Target, NADPH-dependent 7-cyano-7-deazaguanine reductase from Campylobacter jejuni subsp. doylei: MRYGEKEIKEFDVENMEIWPNDAKNDYIIKITLPEFMCCCPRSGYPDFATIYLEYMPDKFVIELKAIKLYINTFMYRNVSHEASINEIYNTLKDKLKPKWIKVVGDFNPRGNVHTVIECRSDMVVP

Starting binder, a 119-residue nanobody: QGQLVESGGGLVQPGGSLRLSCADAGSKSKYPLMAWYRQAPGKERELVARIILGGFEYYADFVKGRFTISRDNAKSTLYLQMNSLKPEDTAMYYCARFARPKRRGEEYWGQGTRVTVSA

The site combined target helix residues (Glu5, Ile8, Lys9, Met75) with strands and loops bearing Glu35, Met37, Cys39, Tyr45, Pro46, Phe48, Tyr76 and Asn78. All structures and binding effects described here were computed, not measured. Numbering is sequential along each chain and follows no antibody scheme.

In the binder's CDR2, Phe56 lay against target Glu5, Ile8, Lys9 and Tyr76, and Ile52 against target Met37, Met75 and Tyr76. Binder Arg50 and Tyr58 both hydrogen-bonded to target Asn78. In CDR3, Phe98 covered target Tyr45 and Pro46, Arg100 reached target Glu35 and Phe48, and Glu107 bonded to target Tyr45. Leu33 in CDR1 touched target Pro46, and framework Tyr37 bonded to the backbone of target Ser43.

With phenylalanine 56 to proline, the binder was predicted to bind far less avidly. The phenyl ring had rested on target Glu5, Ile8, Lys9 and Tyr76, and the variant could not be placed reliably on the target. Proline offers much less surface and constrains the backbone, so either lost packing or a distorted CDR2 could have been responsible.

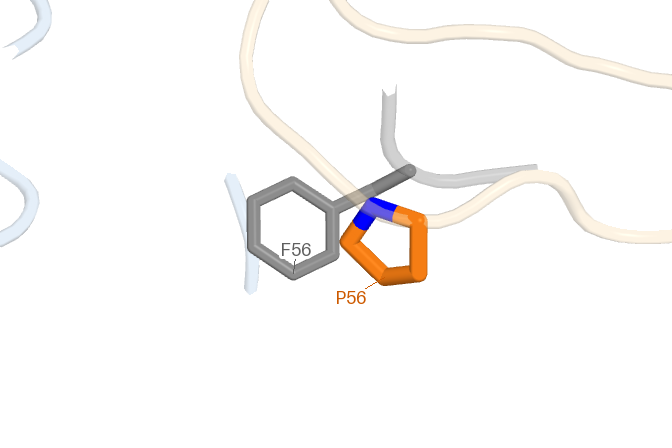
Phenylalanine 56 to proline, with the old binder laid onto the new pose, the old side chain gray and the new orange; target residues, blue in other close-ups, are too distant to be drawn. Here and below, any dashes link polar atoms that lie close in one sampled model; the text goes by what most predictions agree on, which may be fewer bonds.

Binding-wise, the variant with methionine 34 to glutamine and arginine 100 to serine was modelled as severely impaired. Binder Met34 had made no lasting target contact, whereas Arg100 had bonded to the target's Glu35 backbone and lain against Glu35 and Phe48. No dependable complex emerged. Serine lacks arginine's reach, but the substitution at 34 might also have disturbed the nanobody itself.

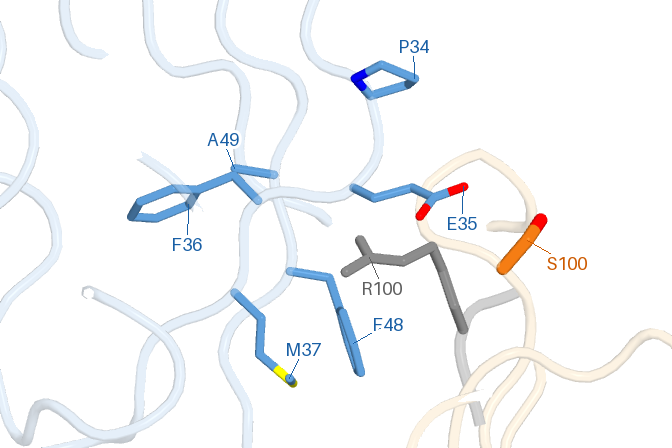
Arginine 100 to serine, with target Glu35, Phe36 and Phe48.

For the variant with alanine 99 to valine and arginine 100 to histidine, predicted binding probably deteriorated. Binder residue 99 only grazed target Phe48 in either form. His100 kept the packing on target Glu35 and Phe48, but bonded to the backbone of Pro34 and Phe36 instead of Glu35. Contacts appeared at target Arg2, while binder Tyr37 lost its bond to target Ser43, suggesting a shifted fit.

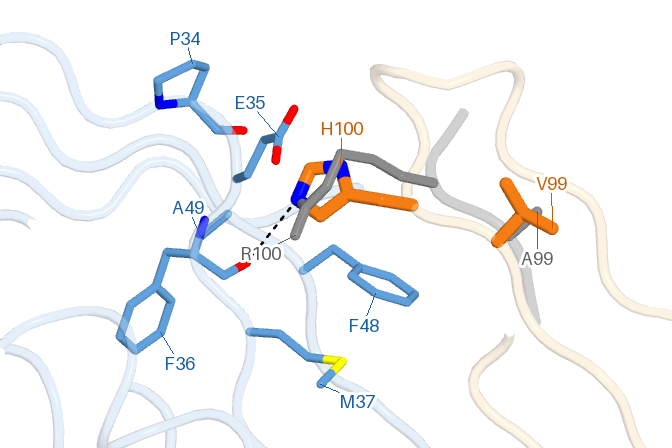
Arginine 100 to histidine and alanine 99 to valine, with target Pro34, Glu35, Phe36 and Phe48.

Computed binding after proline 32 to glutamate, leucine 33 to methionine and arginine 103 to glycine was better than that of the running best, until then the starting design. Binder Glu32 gained contact with target Phe48, Met33 retained target Pro46, and Gly103 gave up a marginal touch on target Pro109. Binder Glu107 also let go of target Tyr45. Glutamate's methylene groups can lie against a ring, which may have helped, though no substitution was tested alone. All three were carried forward.

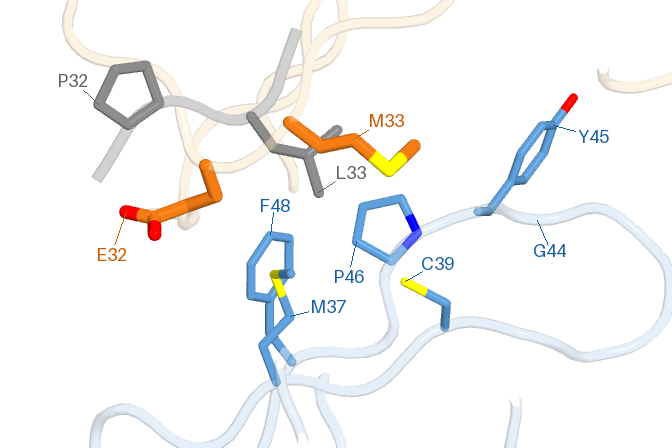
Leucine 33 to methionine and proline 32 to glutamate, with target Met37, Pro46 and Phe48.

Relative to the running best, methionine 33 to tyrosine, isoleucine 52 to histidine and phenylalanine 98 to valine weakened the predicted association. Binder Tyr33 added a bond to the target's Gly44 backbone, and Val98 met target Tyr45, Pro46 and Phe48. However, His52 kept only target Tyr76, losing Met37 and Met75. The new hydrogen bonds may not have repaid the loss of nonpolar cover on those methionines.

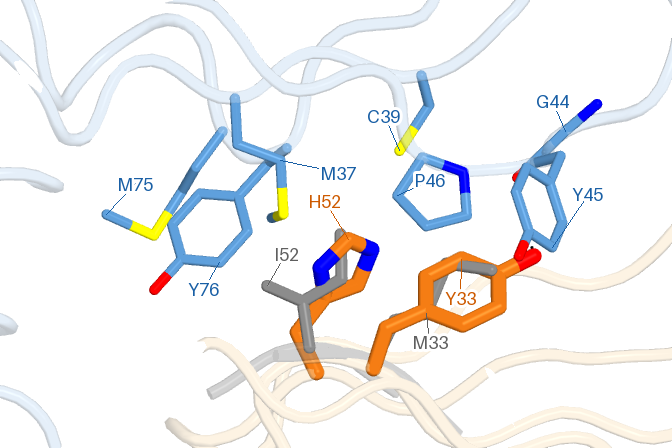
Isoleucine 52 to histidine and methionine 33 to tyrosine, with target Met37, Gly44, Pro46, Met75 and Tyr76.

Glutamate 32 to methionine, glycine 54 to asparagine and phenylalanine 56 to alanine sharply weakened the expected affinity. Binder Glu32 had touched target Phe48, Gly54 had skimmed target Glu5, and Phe56 had covered target Ile8, Lys9, Met75 and Tyr76. The variant had no convincing placement. Removing the ring was a plausible cause, given the earlier proline result.

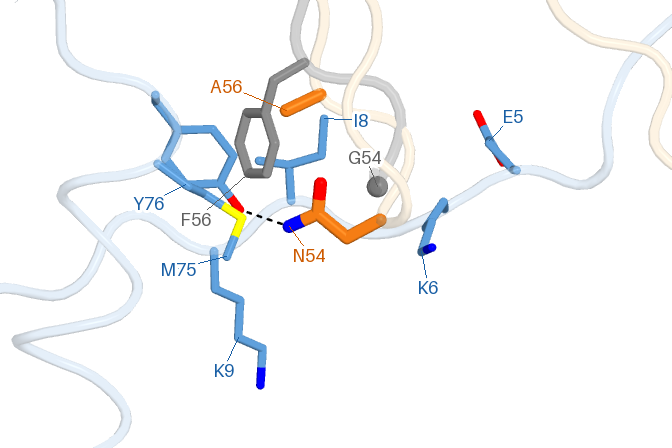
Phenylalanine 56 to alanine and glycine 54 to asparagine, with target Glu5, Ile8, Lys9, Met75 and Tyr76.

With arginine 50 to asparagine, isoleucine 52 to phenylalanine and glycine 54 to histidine, the binder was expected to bind far less avidly. Binder Arg50 had touched target Cys39 and bonded to Asn78 and the Tyr76 backbone; the shorter Asn50 merely brushed target Gly44. Binder Tyr58 also lost its hydrogen bond. Phe52 met target Met37, Cys39 and Tyr76, and His54 met target Glu5, Ile8 and Met75, but this packing apparently could not replace the polar network.

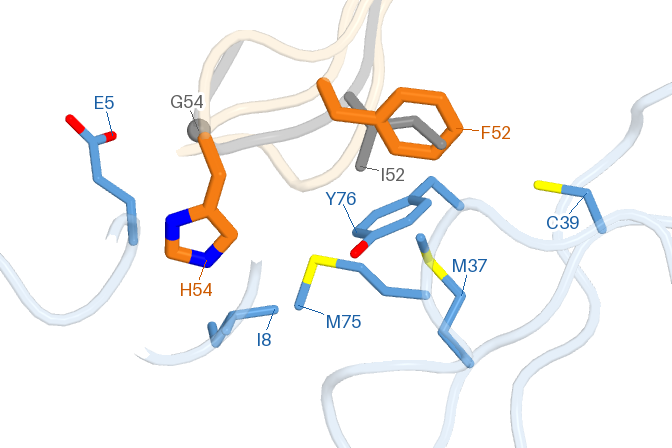
Isoleucine 52 to phenylalanine and glycine 54 to histidine, with target Glu5, Ile8, Met37, Cys39, Met75 and Tyr76.

In binding terms, the variant with phenylalanine 56 to glutamate, phenylalanine 98 to aspartate and glutamate 107 to aspartate was predicted to be greatly impaired. The two rings had covered the target's Ile8 and Pro46 patches, and binder Glu107 had formed a salt bridge with target Arg110. No trustworthy arrangement was found, perhaps because carboxylates are costly to bury against nonpolar surfaces.

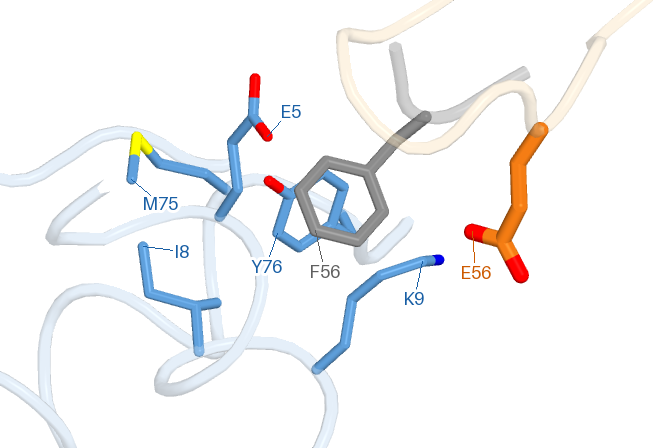
Phenylalanine 56 to glutamate, with target Glu5, Ile8, Lys9, Met75 and Tyr76.

For the variant with leucine 53 to tyrosine, phenylalanine 56 to isoleucine and arginine 100 to leucine, modelled binding deteriorated steeply. Binder Leu53 had scarcely reached target Arg2 and Met75, but the other substitutions removed the ring beside target Ile8 and the group that bonded to the target's Glu35 and Phe36 backbone. The binding mode was left uncertain. Hydrophobic character alone seemed insufficient in this combination.

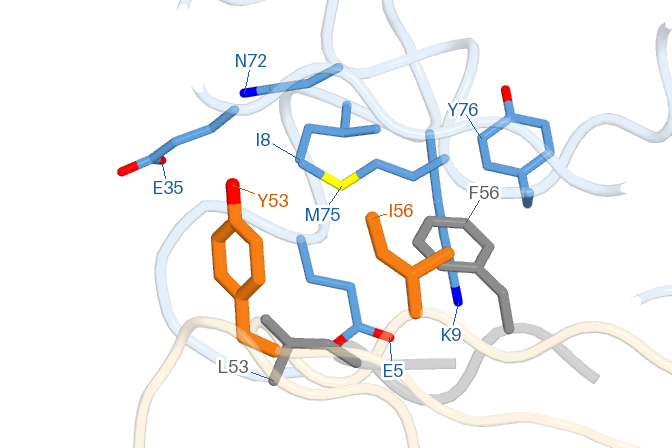
Phenylalanine 56 to isoleucine and leucine 53 to tyrosine, with target Ile8, Lys9, Met75 and Tyr76.

Predicted binding after lysine 28 to threonine and glycine 105 to threonine was slightly better than that of the running best. Binder residue 28 stayed out of steady contact. Thr105, unlike the glycine, leaned on target Phe48 and bonded to Asn108, a pairing suited to a side chain with both a methyl and a hydroxyl. The binder's Gly103 backbone also bonded to target Asn108, and Met33 reached target Met37. Both substitutions were kept.

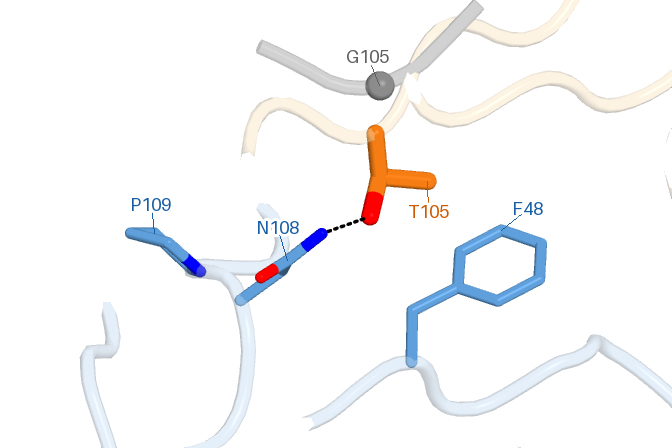
Glycine 105 to threonine, with target Phe48, Asn108 and Pro109.

Relative to the running best, arginine 50 to phenylalanine, glycine 54 to histidine and arginine 104 to serine greatly weakened the computed association. Binder Gly54 and Arg104 had made only glancing contacts, while Arg50 had bonded to target Tyr76 and Asn78, which a phenyl ring cannot do in the same way. That loss may explain why the variant found no clear position, although His54 accompanied both replacements of Arg50 and could have shared the blame.

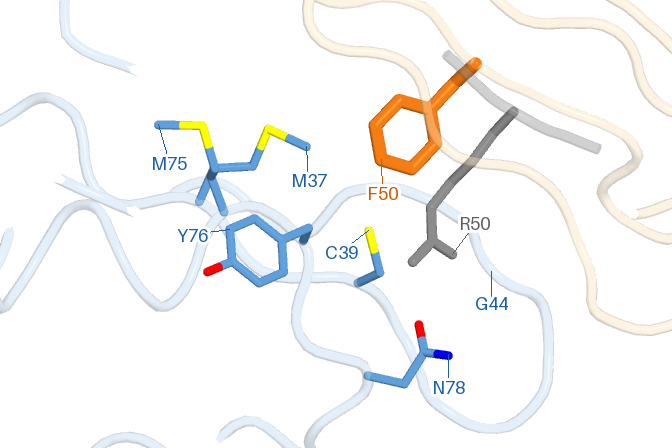
Arginine 50 to phenylalanine, with target Cys39, Tyr76 and Asn78.

Glycine 54 to leucine and arginine 100 to asparagine left predicted affinity about as it was. Binder Leu54 settled against target Glu5 and Met75. Asn100 kept target Phe48 and exchanged the Glu35 and Phe36 backbone bonds for one to Asn108, while removing a positive charge near target Arg2. Binder Glu32 lost its salt bridge to that arginine, and Tyr58 its bond to target Asn78. Gains and losses seemingly cancelled, and the running best stood.

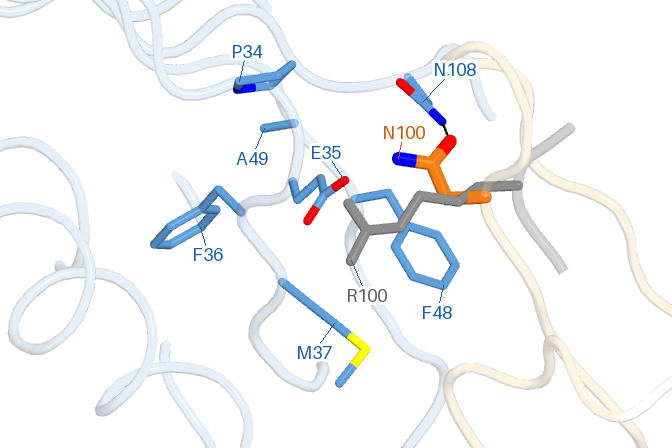
Arginine 100 to asparagine, with target Glu35, Phe36, Phe48 and Asn108.

With glycine 54 to leucine, tyrosine 58 to histidine and arginine 100 to serine, the binder was modelled as binding less avidly. Binder Leu54 and Ser100 made the same contacts as their counterparts in the preceding variant, but His58 hardly reached target Asn78, where tyrosine had both packed and bonded. Binder Glu32 also lost target Phe48 and Arg2. Thinner packing may have mattered, though the effects at 58 and 100 could not be separated.

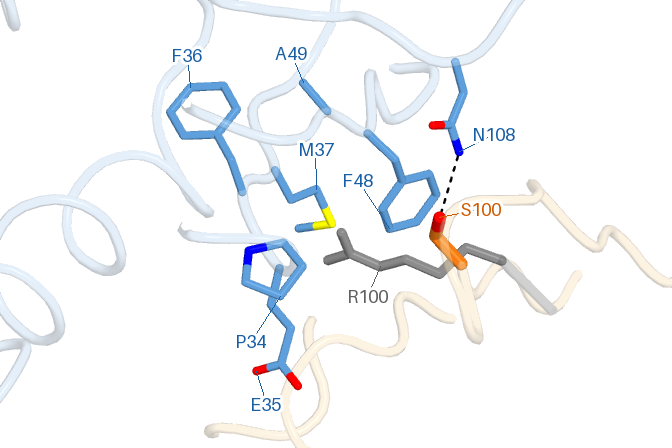
Arginine 100 to serine, with target Glu35, Phe48 and Asn108.

Binding-wise, the variant with leucine 53 to arginine, glycine 54 to leucine and alanine 99 to leucine was predicted to be slightly improved. Binder Leu54 gained nonpolar contact with target Met75, Leu99 still only grazed target Phe48, and Arg53 sat near the like-charged target Arg2. The added packing may have outweighed that repulsion. All three substitutions entered the running best.

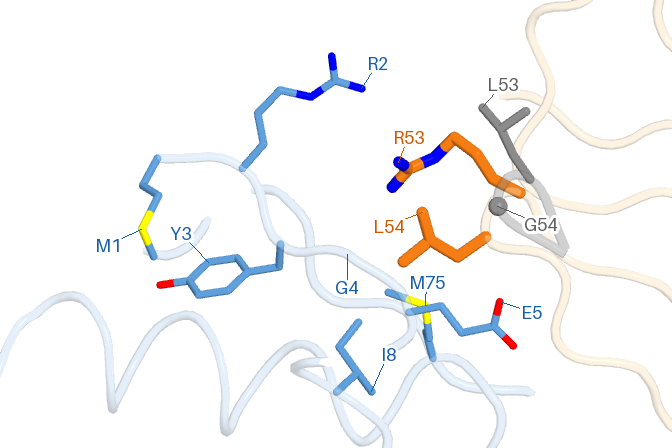
Glycine 54 to leucine and leucine 53 to arginine, with target Arg2, Glu5, Ile8 and Met75.

For the variant with phenylalanine 98 to methionine and arginine 100 to valine, expected binding deteriorated greatly. Binder Phe98 had rested on target Pro46, and Arg100 had engaged target Glu35, Phe36 and Phe48. No reliable complex was obtained. Methionine lacks a flat face to lay against proline, and valine's side chain cannot hydrogen-bond, so both may have contributed.

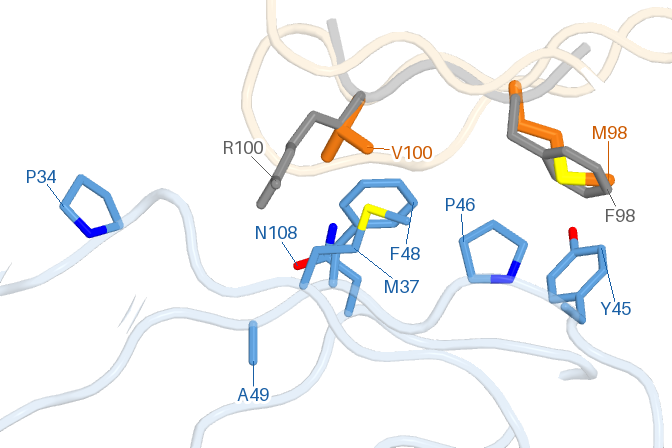
Arginine 100 to valine and phenylalanine 98 to methionine, with target Tyr45, Pro46 and Phe48.

Computed binding after proline 101 to lysine was better than that of the running best, and the substitution was kept. The proline had made no steady target contact, and Lys101 only brushed target Asn108, so direct contacts did not explain the gain. Binder Phe98 regained target Tyr45, and the binder's Arg104 backbone took over from Gly103 and Thr105 in bonding to target Asn108. Removing proline may have let CDR3 settle differently.

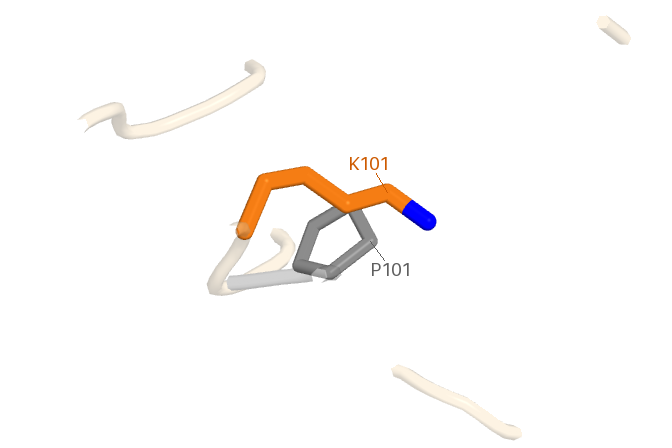
Proline 101 to lysine, with no target residue near enough to be drawn.

That variant was the best overall, predicted to bind far better than the starting design, with moderate confidence in its interface: QGQLVESGGGLVQPGGSLRLSCADAGSTSKYEMMAWYRQAPGKERELVARIIRLGFEYYADFVKGRFTISRDNAKSTLYLQMNSLKPEDTAMYYCARFLRKKGRTEEYWGQGTRVTVSA

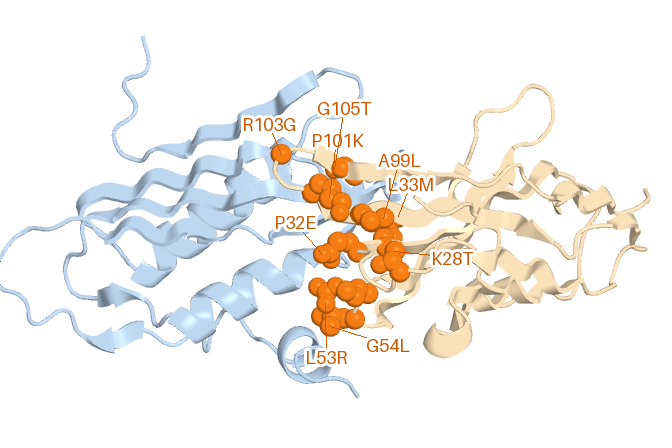
The whole final complex, with the target pale blue, the binder pale orange and side chains that differ from the start as orange spheres.

For this target, the predictions favored a CDR2 that combined nonpolar cover with hydrogen bonds. That meant an aromatic Phe56 over target Ile8, Lys9 and Tyr76, aliphatic Ile52 and Leu54 at target Met75, and Arg50 and Tyr58 at target Asn78. Across the strands they favored binder Met33 and Phe98 on target Pro46, and Glu32 and Thr105 on target Phe48. Binder position 100 suited a hydrogen-bond donor that could also pack, namely arginine, or asparagine in the company of Leu54, and position 101 did better with lysine than with proline.

The predictions disfavored variants that removed the binder's rings at 56 or 98, replaced Arg50, or put a purely aliphatic residue at 100, and extra contacts elsewhere did not reliably compensate for lost ones. Only positions 56 and 101 were changed alone, so the other preferences remained inferences from combined substitutions.